A binder that approaches a run of exposed β-strands has several kinds of chemistry to satisfy at once. Backbone groups need hydrogen-bond partners, leucines and methionine favor cover from water, and charged side chains are costly to bury without an opposite charge nearby. The site considered here, on a CooT family nickel-binding protein from Methanomassiliicoccales, presented all of these.

Target sequence: MCRSTVYMSTKEGVLELVQNAVRLNLEDDLLIIIDDVGERLELRNVRIQEVNLISNNIVLAKDPSEN

Starting nanobody (VHH): EVQLVESGGGVVQPGGSLRLSCAASGFTISDYFLYWYRQAAGIERELIASISSRGRKLYVDSVKGRFTISRDNSENTMYLQMNSLRAEDTGLYYCAKAKRPDRNGVFYFDEEDLVWGQGTLVTVSS

Predicted structure:
Amino acid sequence: MCRSTVYMSTKEGVLELVQNAVRLNLEDDLLIIIDDVGERLELRNVRIQEVNLISNNIVLAKDPSEN
Amino acid sequence: EVQLVESGGGVVQPGGSLRLSCAASGFTISDYFLYWYRQAAGIERELIASISSRGRKLYVDSVKGRFTISRDNSENTMYLQMNSLRAEDTGLYYCAKAKRPDRNGVFYFDEEDLVWGQGTLVTVSS
Repeated sequence: MCRSTVYMSTKEGVLELVQNAVRLNLEDDLLIIIDDVGERLELRNVRIQEVNLISNNIVLAKDPSEN
Repeated sequence: EVQLVESGGGVVQPGGSLRLSCAASGFTISDYFLYWYRQAAGIERELIASISSRGRKLYVDSVKGRFTISRDNSENTMYLQMNSLRAEDTGLYYCAKAKRPDRNGVFYFDEEDLVWGQGTLVTVSS
């Protein structure tokens, strides 16, 4: 049973995005997170900062917009 | 004409509670990711909470368990219930909406992708 908590690193602290993520898909500039009940969260302009395989935590950070 | 108007800020003692309101006009709030940011003196404003069009609620760890984001679609108004307030919660609180509708749950972190209210001041002092 592999479930990950996905966070966004911010200056205020860590924003918890998804508690029970089971899939992350990267499609072009879109990161799609799917949880254990099939709910989706889609994020643009983010990068994966850390994946901790012991704690099952994934930390994202903002990627600067290039408009 | 899109407009966001915050209210409900004030002076409160540590341990107290406040409820902020964000009255929206010119758009239907249930179609958008909505956001609360706060700005302490001398720093840039930072995201503290968000609610998706489908009702998914997001919080930074510093407020999780103390603050509750919600909305009332019939009043086109978003709320932030703030409990167990601390001195470090002092700041100017802004509501914001994504410029684009939340059809697929897209969360925007860049401030340039958001439309902002004017802010409401919360002061927590003993």

Every structure and every effect on binding was predicted by computer rather than measured. Residues are numbered sequentially along each chain, not by an antibody scheme. Each candidate was built from and compared with the parent sequence, the best design up to that point.

The first candidate combined Arg56Tyr in CDR2 with Phe107Leu in CDR3, and it ranked lower. Arg56 had formed salt bridges with target Asp35 and Glu39, while Phe107 had rested against target Leu15 and Leu43. The candidate could not be placed reliably, so lost charge and reduced hydrophobic bulk both remained possible causes.

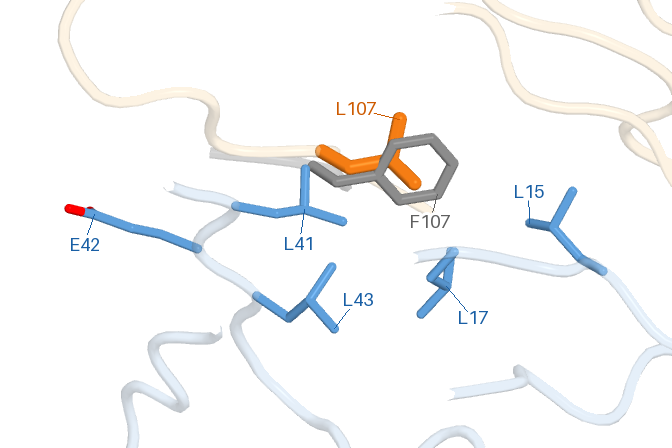
Phe107Leu is shown with the old side chain in gray, the new one in orange, and target residues including Leu15 and Leu43 in blue. These views use one predicted model apiece and draw its polar contacts as dashes; some don't hold up in repeat predictions, and the text doesn't count them.

Leu58Ala in CDR2 and Gly105Leu in CDR3 left predicted affinity about the same. Position 58 traded target Leu17 for Leu15, and Leu105 reached target Arg40 while keeping glycine's backbone hydrogen bond to Glu42. Losses elsewhere, including binder Arg56's hydrogen bond to the target backbone, may have offset any gain. Neither substitution was kept.

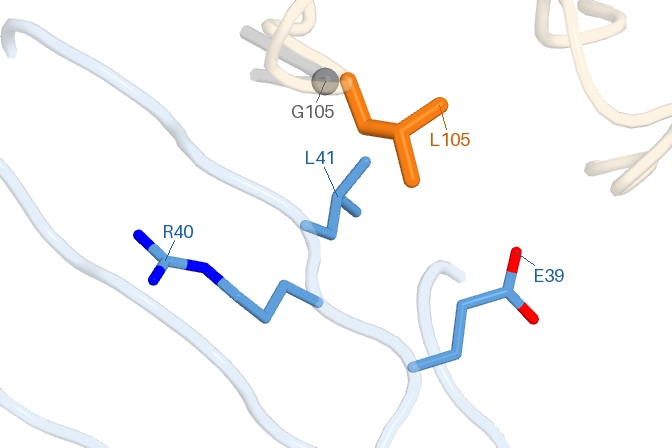
Gly105Leu is shown beside target Glu39, Arg40 and Leu41.

Asp110Glu, in CDR3, ranked about level with the parent sequence and was not retained. The longer acid preserved the salt bridge to target Lys62, but gave up a hydrogen bond to target Asn45 and approached the like-charged Glu66.

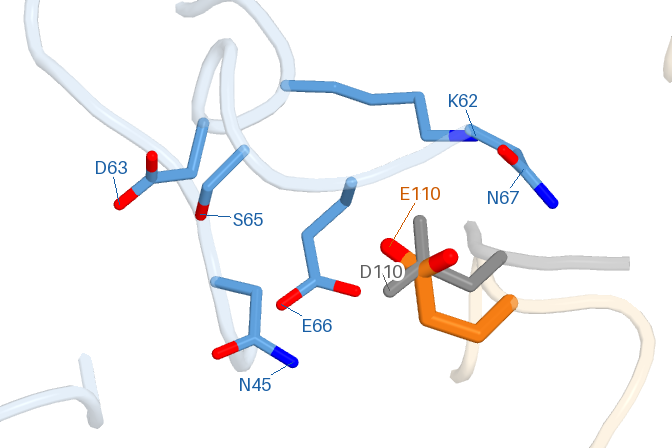
Asp110Glu appears with target Asn45, Lys62 and Glu66.

The CDR3 pair Asn104Leu and Phe109Arg was expected to reduce affinity. Asn104 had touched target Glu42, and Phe109 had nestled among target Met8, Leu15, Leu43, Val46 and Lys62. No dependable complex emerged, but a positive charge would plausibly be unwelcome in a greasy patch bordered by lysine.

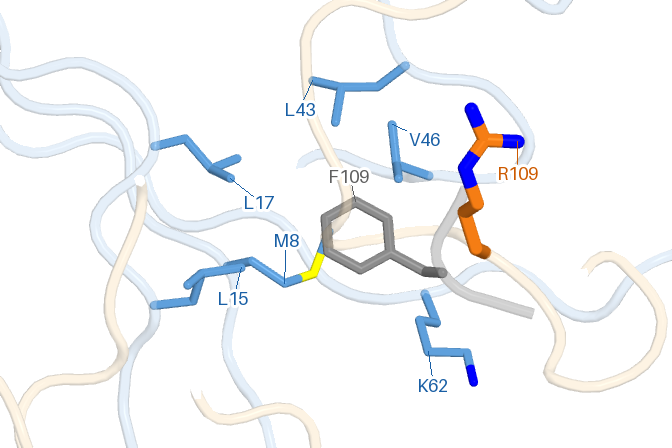
Phe109Arg is overlaid on the earlier pose, among target Met8, Leu15, Leu43 and Lys62.

With Gly105Glu and Phe107Leu, the candidate ranked higher and became the parent sequence. Both positions kept their backbone hydrogen bonds to target Glu42. Glu105 added contact with target Leu41, while Leu107 stayed against Leu43 but let go of Leu15. Binder Arg56 exchanged its salt bridges for contact with target Leu41 and a hydrogen bond to the Arg40 backbone. The gain could not be assigned to either substitution alone.

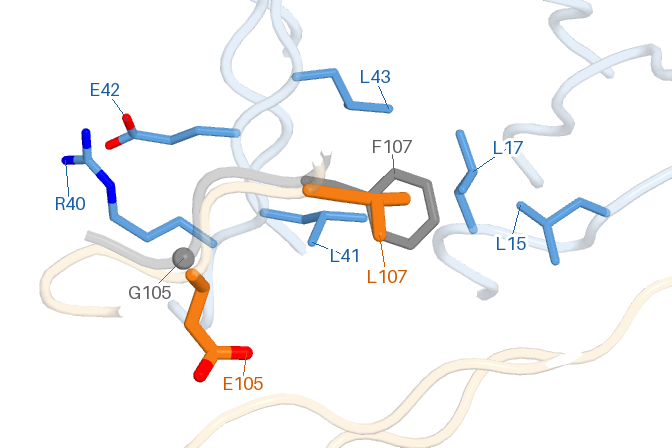
Phe107Leu and Gly105Glu are shown with target Leu15, Leu41, Glu42 and Leu43.

Glu105Val with Tyr108Gly ranked far lower. Glu105 had lain against target Leu41, whereas Tyr108 had only grazed target Arg44. Those contacts hardly explained so large a drop, and the new arrangement was uncertain. Glycine may have made CDR3 too flexible.

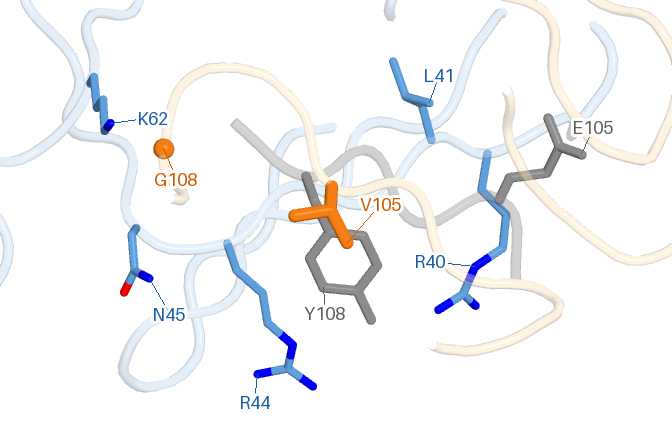
Glu105Val and Tyr108Gly are overlaid on the earlier pose, near target Leu41 and Arg44.

Leu58Ile was expected to enhance affinity and was carried forward. Leucine had contacted target Leu17; isoleucine reached Leu15, Leu17 and Leu41 together. The binder's framework Leu47 also met target Leu15, although a few other contacts were lost. Since the two side chains are isomers, the benefit probably came from shape, with a branch nearer the backbone fitting this leucine cluster better.

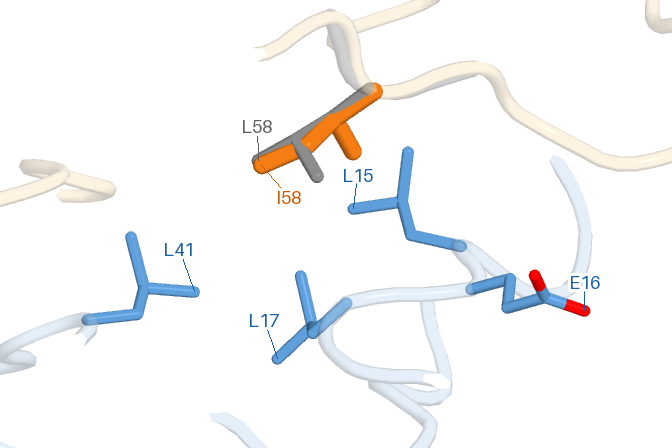
Leu58Ile is shown with target Leu15, Leu17 and Leu41.

Phe109Ala ranked lower. The ring had lain against target Met8, Leu15, Leu43 and Val46, and alanine merely skimmed that area. Neighboring binder residues picked up contacts with target Arg44 and Asn45, apparently too little to repay the lost hydrophobic burial.

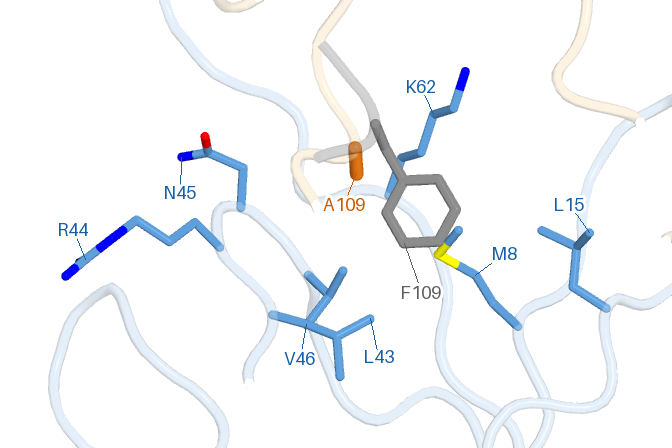
Phe109Ala appears among target Met8, Leu15, Leu43 and Val46.

Together, Phe33Tyr in CDR1 and Leu107Glu were expected to reduce affinity sharply. Phe33 had covered target Leu41, and Leu107 had covered target Leu43. Modelling gave no trustworthy placement, but both substitutions brought polar groups to nonpolar contacts, where shedding water would probably be costly.

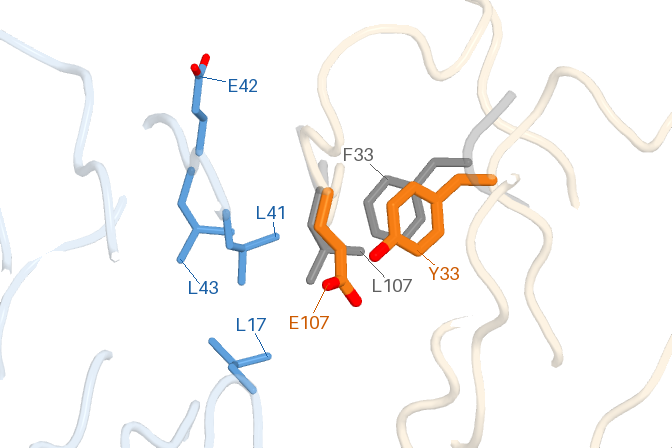
Leu107Glu and Phe33Tyr are shown with target Leu41, Glu42 and Leu43.

Next came Glu105Gly and Val106Lys, which ranked higher and were both adopted. The restored glycine kept the backbone bond to target Glu42. Valine had touched only Glu42, while lysine stretched along both it and target Arg44, despite the arginine's like charge. Binder Arg56 also regained its salt bridges to target Asp35 and Glu39. Removing an acid and adding a base may have suited this acid-rich surface, though the two effects were not separated.

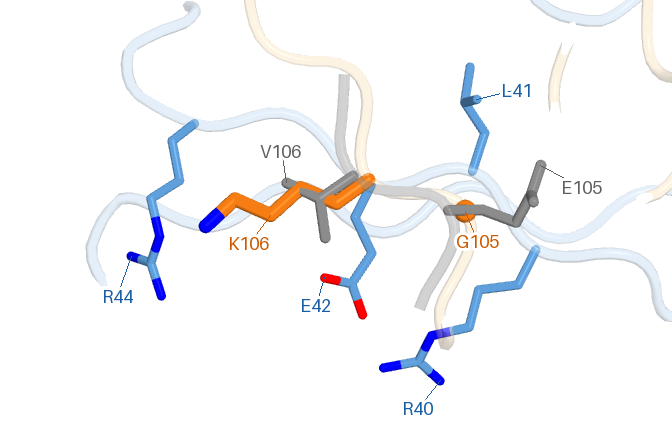
Glu105Gly and Val106Lys appear beside target Arg40, Leu41, Glu42 and Arg44.

A candidate carrying Arg56Ala and Asp110Thr ranked far lower. It removed the charges that had paired with target Asp35 and Glu39 from CDR2, and with target Lys62 from CDR3. Losing both anchors could explain why it found no well-defined position on the target.

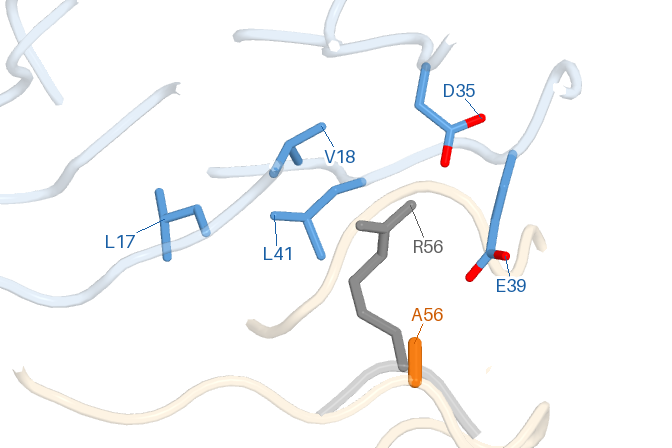
Arg56Ala is overlaid on the earlier pose, near target Asp35 and Glu39.

For Arg56Phe with Leu107Arg, a large reduction in affinity was expected. The geometry was unresolved, but phenylalanine could not replace the salt bridges to target Asp35 and Glu39, and arginine put a charge where leucine had met target Leu43. Either mismatch could have contributed.

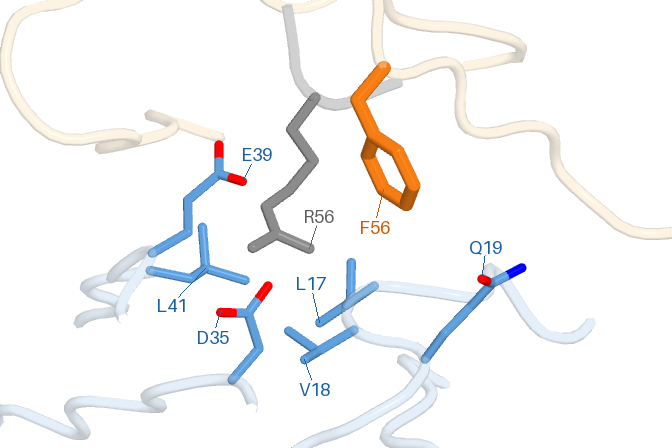
Arg56Phe is shown with target Leu17, Asp35 and Glu39.

Leu107His and Phe109Trp produced a lower-ranking candidate. Histidine held the backbone bond to target Glu42 but lost contact with Leu43. Tryptophan remained in the hydrophobic patch and reached target Leu17, yet its backbone no longer bonded to target Lys62. The larger ring apparently offered too little to cover these losses.

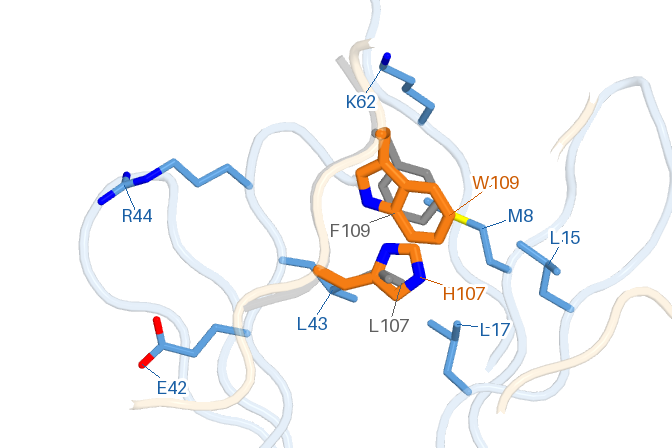
Phe109Trp and Leu107His appear with target Met8, Leu15, Leu43 and Lys62.

Phe33Met plus Gly105Thr was expected to reduce affinity greatly. Methionine did not maintain the ring's contact with target Leu41, which Thr105 now touched while still bonding to Glu42. In CDR2, Ile58 lost target Leu41, Arg56 lost target Asp35, and Tyr59 lost its backbone bond to target Glu16. This suggested that a disturbance around Leu41 had spread across the interface.

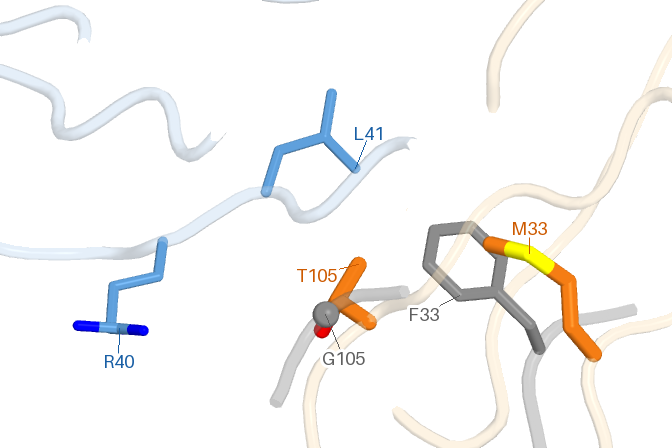
Gly105Thr and Phe33Met are shown with target Arg40 and Leu41.

Combining Arg56Met with Gly105Leu sent the ranking far lower, and no credible complex was obtained. Methionine offered much of arginine's length but no charge for target Asp35 and Glu39. Leu105 had preserved the backbone bond to target Glu42 in an earlier candidate, which pointed toward position 56 without isolating it.

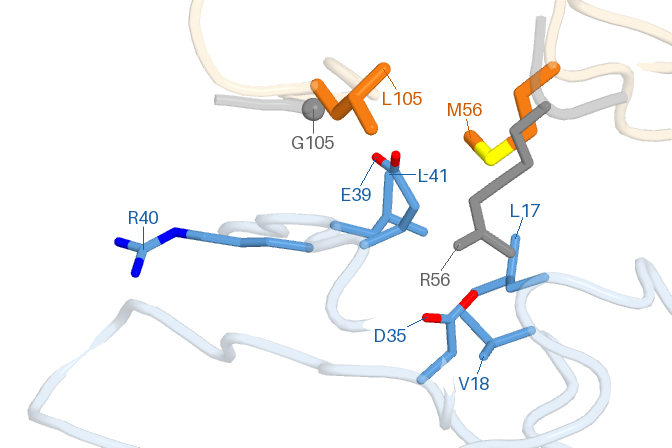
Arg56Met and Gly105Leu appear near target Asp35, Glu39 and Arg40.

Tyr59His in CDR2, paired with Phe109Lys, ranked far lower. Tyr59 had bonded through its backbone to target Glu16, and Phe109 had covered target Met8, Leu15 and Leu43. The new contacts could not be established, though lysine seemed a poor match for that nonpolar patch beside target Lys62.

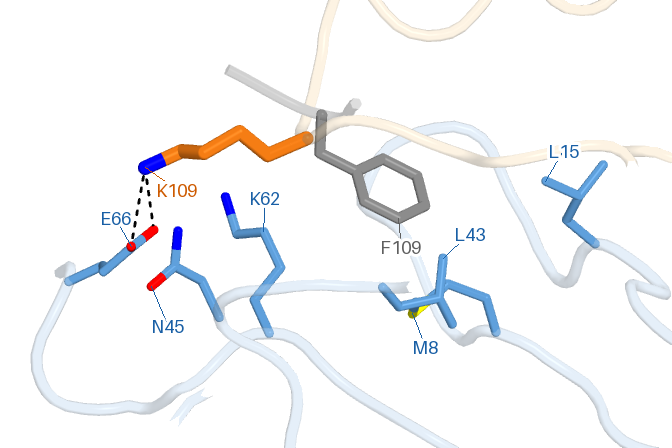
Phe109Lys is shown among target Met8, Leu15, Leu43 and Lys62.

Arg54Asn in CDR2 and Leu107Thr were expected to reduce affinity substantially. Asn54 gained a hydrogen bond to target Glu39, which arginine had scarcely reached. Thr107 kept its backbone bond but shifted from target Leu43 to Leu41, while binder Ile58 and Tyr59 lost their contacts with target Leu41 and Glu16, respectively. The added polar bond seemingly could not offset a poorer overall fit.

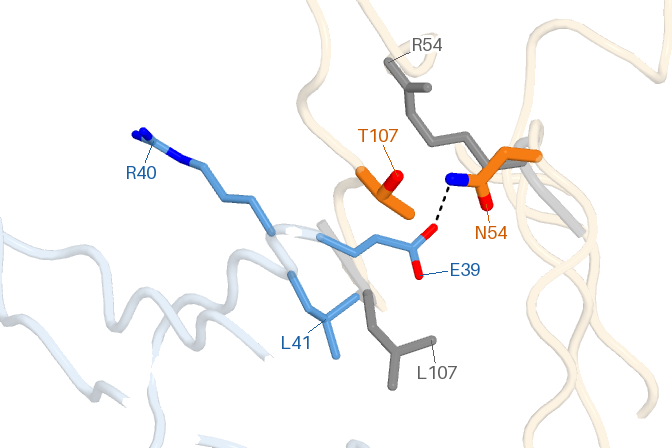
Leu107Thr and Arg54Asn are shown near target Glu39, Arg40 and Leu41, with the old binder overlaid on the new pose.

On its own, Asp110His ranked lower. The salt bridge to target Lys62 disappeared, leaving only a glancing contact with target Asn45. Given that glutamate had been tolerated here, negative charge appeared to matter more than side-chain length.

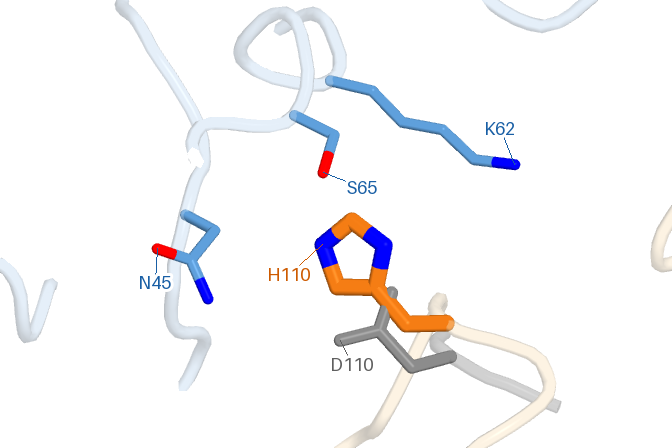
Asp110His appears with target Asn45, Lys62 and Ser65.

Tyr59Trp with Asn104Ser was expected to reduce affinity. Trp59 retained the backbone bond to target Glu16, and Ser104 replaced simple contact with target Glu42 by hydrogen bonds to Glu42 and Arg40. These contacts did not account for the decline.

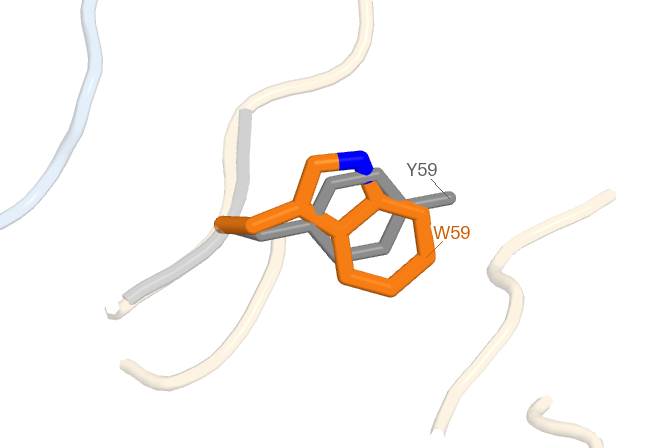
Tyr59Trp is shown with no target residue close enough to be drawn.

The best design overall carried Leu58Ile, Val106Lys and Phe107Leu, with position 105 back at glycine. It ranked far higher than the starting nanobody, and its interface was predicted with confidence.

Final sequence: EVQLVESGGGVVQPGGSLRLSCAASGFTISDYFLYWYRQAAGIERELIASISSRGRKIYVDSVKGRFTISRDNSENTMYLQMNSLRAEDTGLYYCAKAKRPDRNGKLYFDEEDLVWGQGTLVTVSS

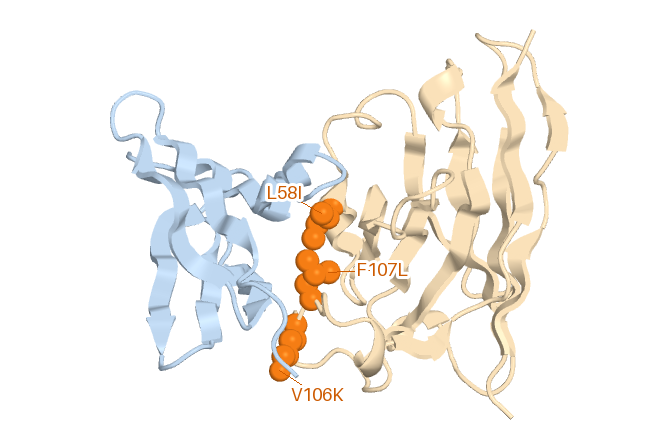
The final complex is shown with the target in pale blue, the binder in pale orange, and the side chains that differ from the start as orange spheres.

The predictions favored a binder that covered the target's leucines with well-fitted nonpolar side chains: isoleucine at 58 across target Leu15, Leu17 and Leu41, and phenylalanine at 109 against target Met8, Leu15 and Leu43. Single substitutions supported both choices. Binder Phe33 and Leu107 completed this cover, although they were only ever varied in pairs.

Around that core, the favored charges were an acid at 110 for target Lys62 and, on the evidence of paired substitutions, arginine at 56 near target Asp35 and Glu39 and lysine at 106 beside target Glu42. Backbone hydrogen bonds tied binder Gly105 and Leu107 to target Glu42, and binder Tyr59 and Asp61 to target Glu16 and Val14. Framework Arg38, Glu44 and Lys64 supplied further salt bridges but were never varied. The changes to avoid, according to the predictions, were polar or charged side chains at 107, a small, charged or bulkier residue at 109, and loss of the charge at 56 or 110.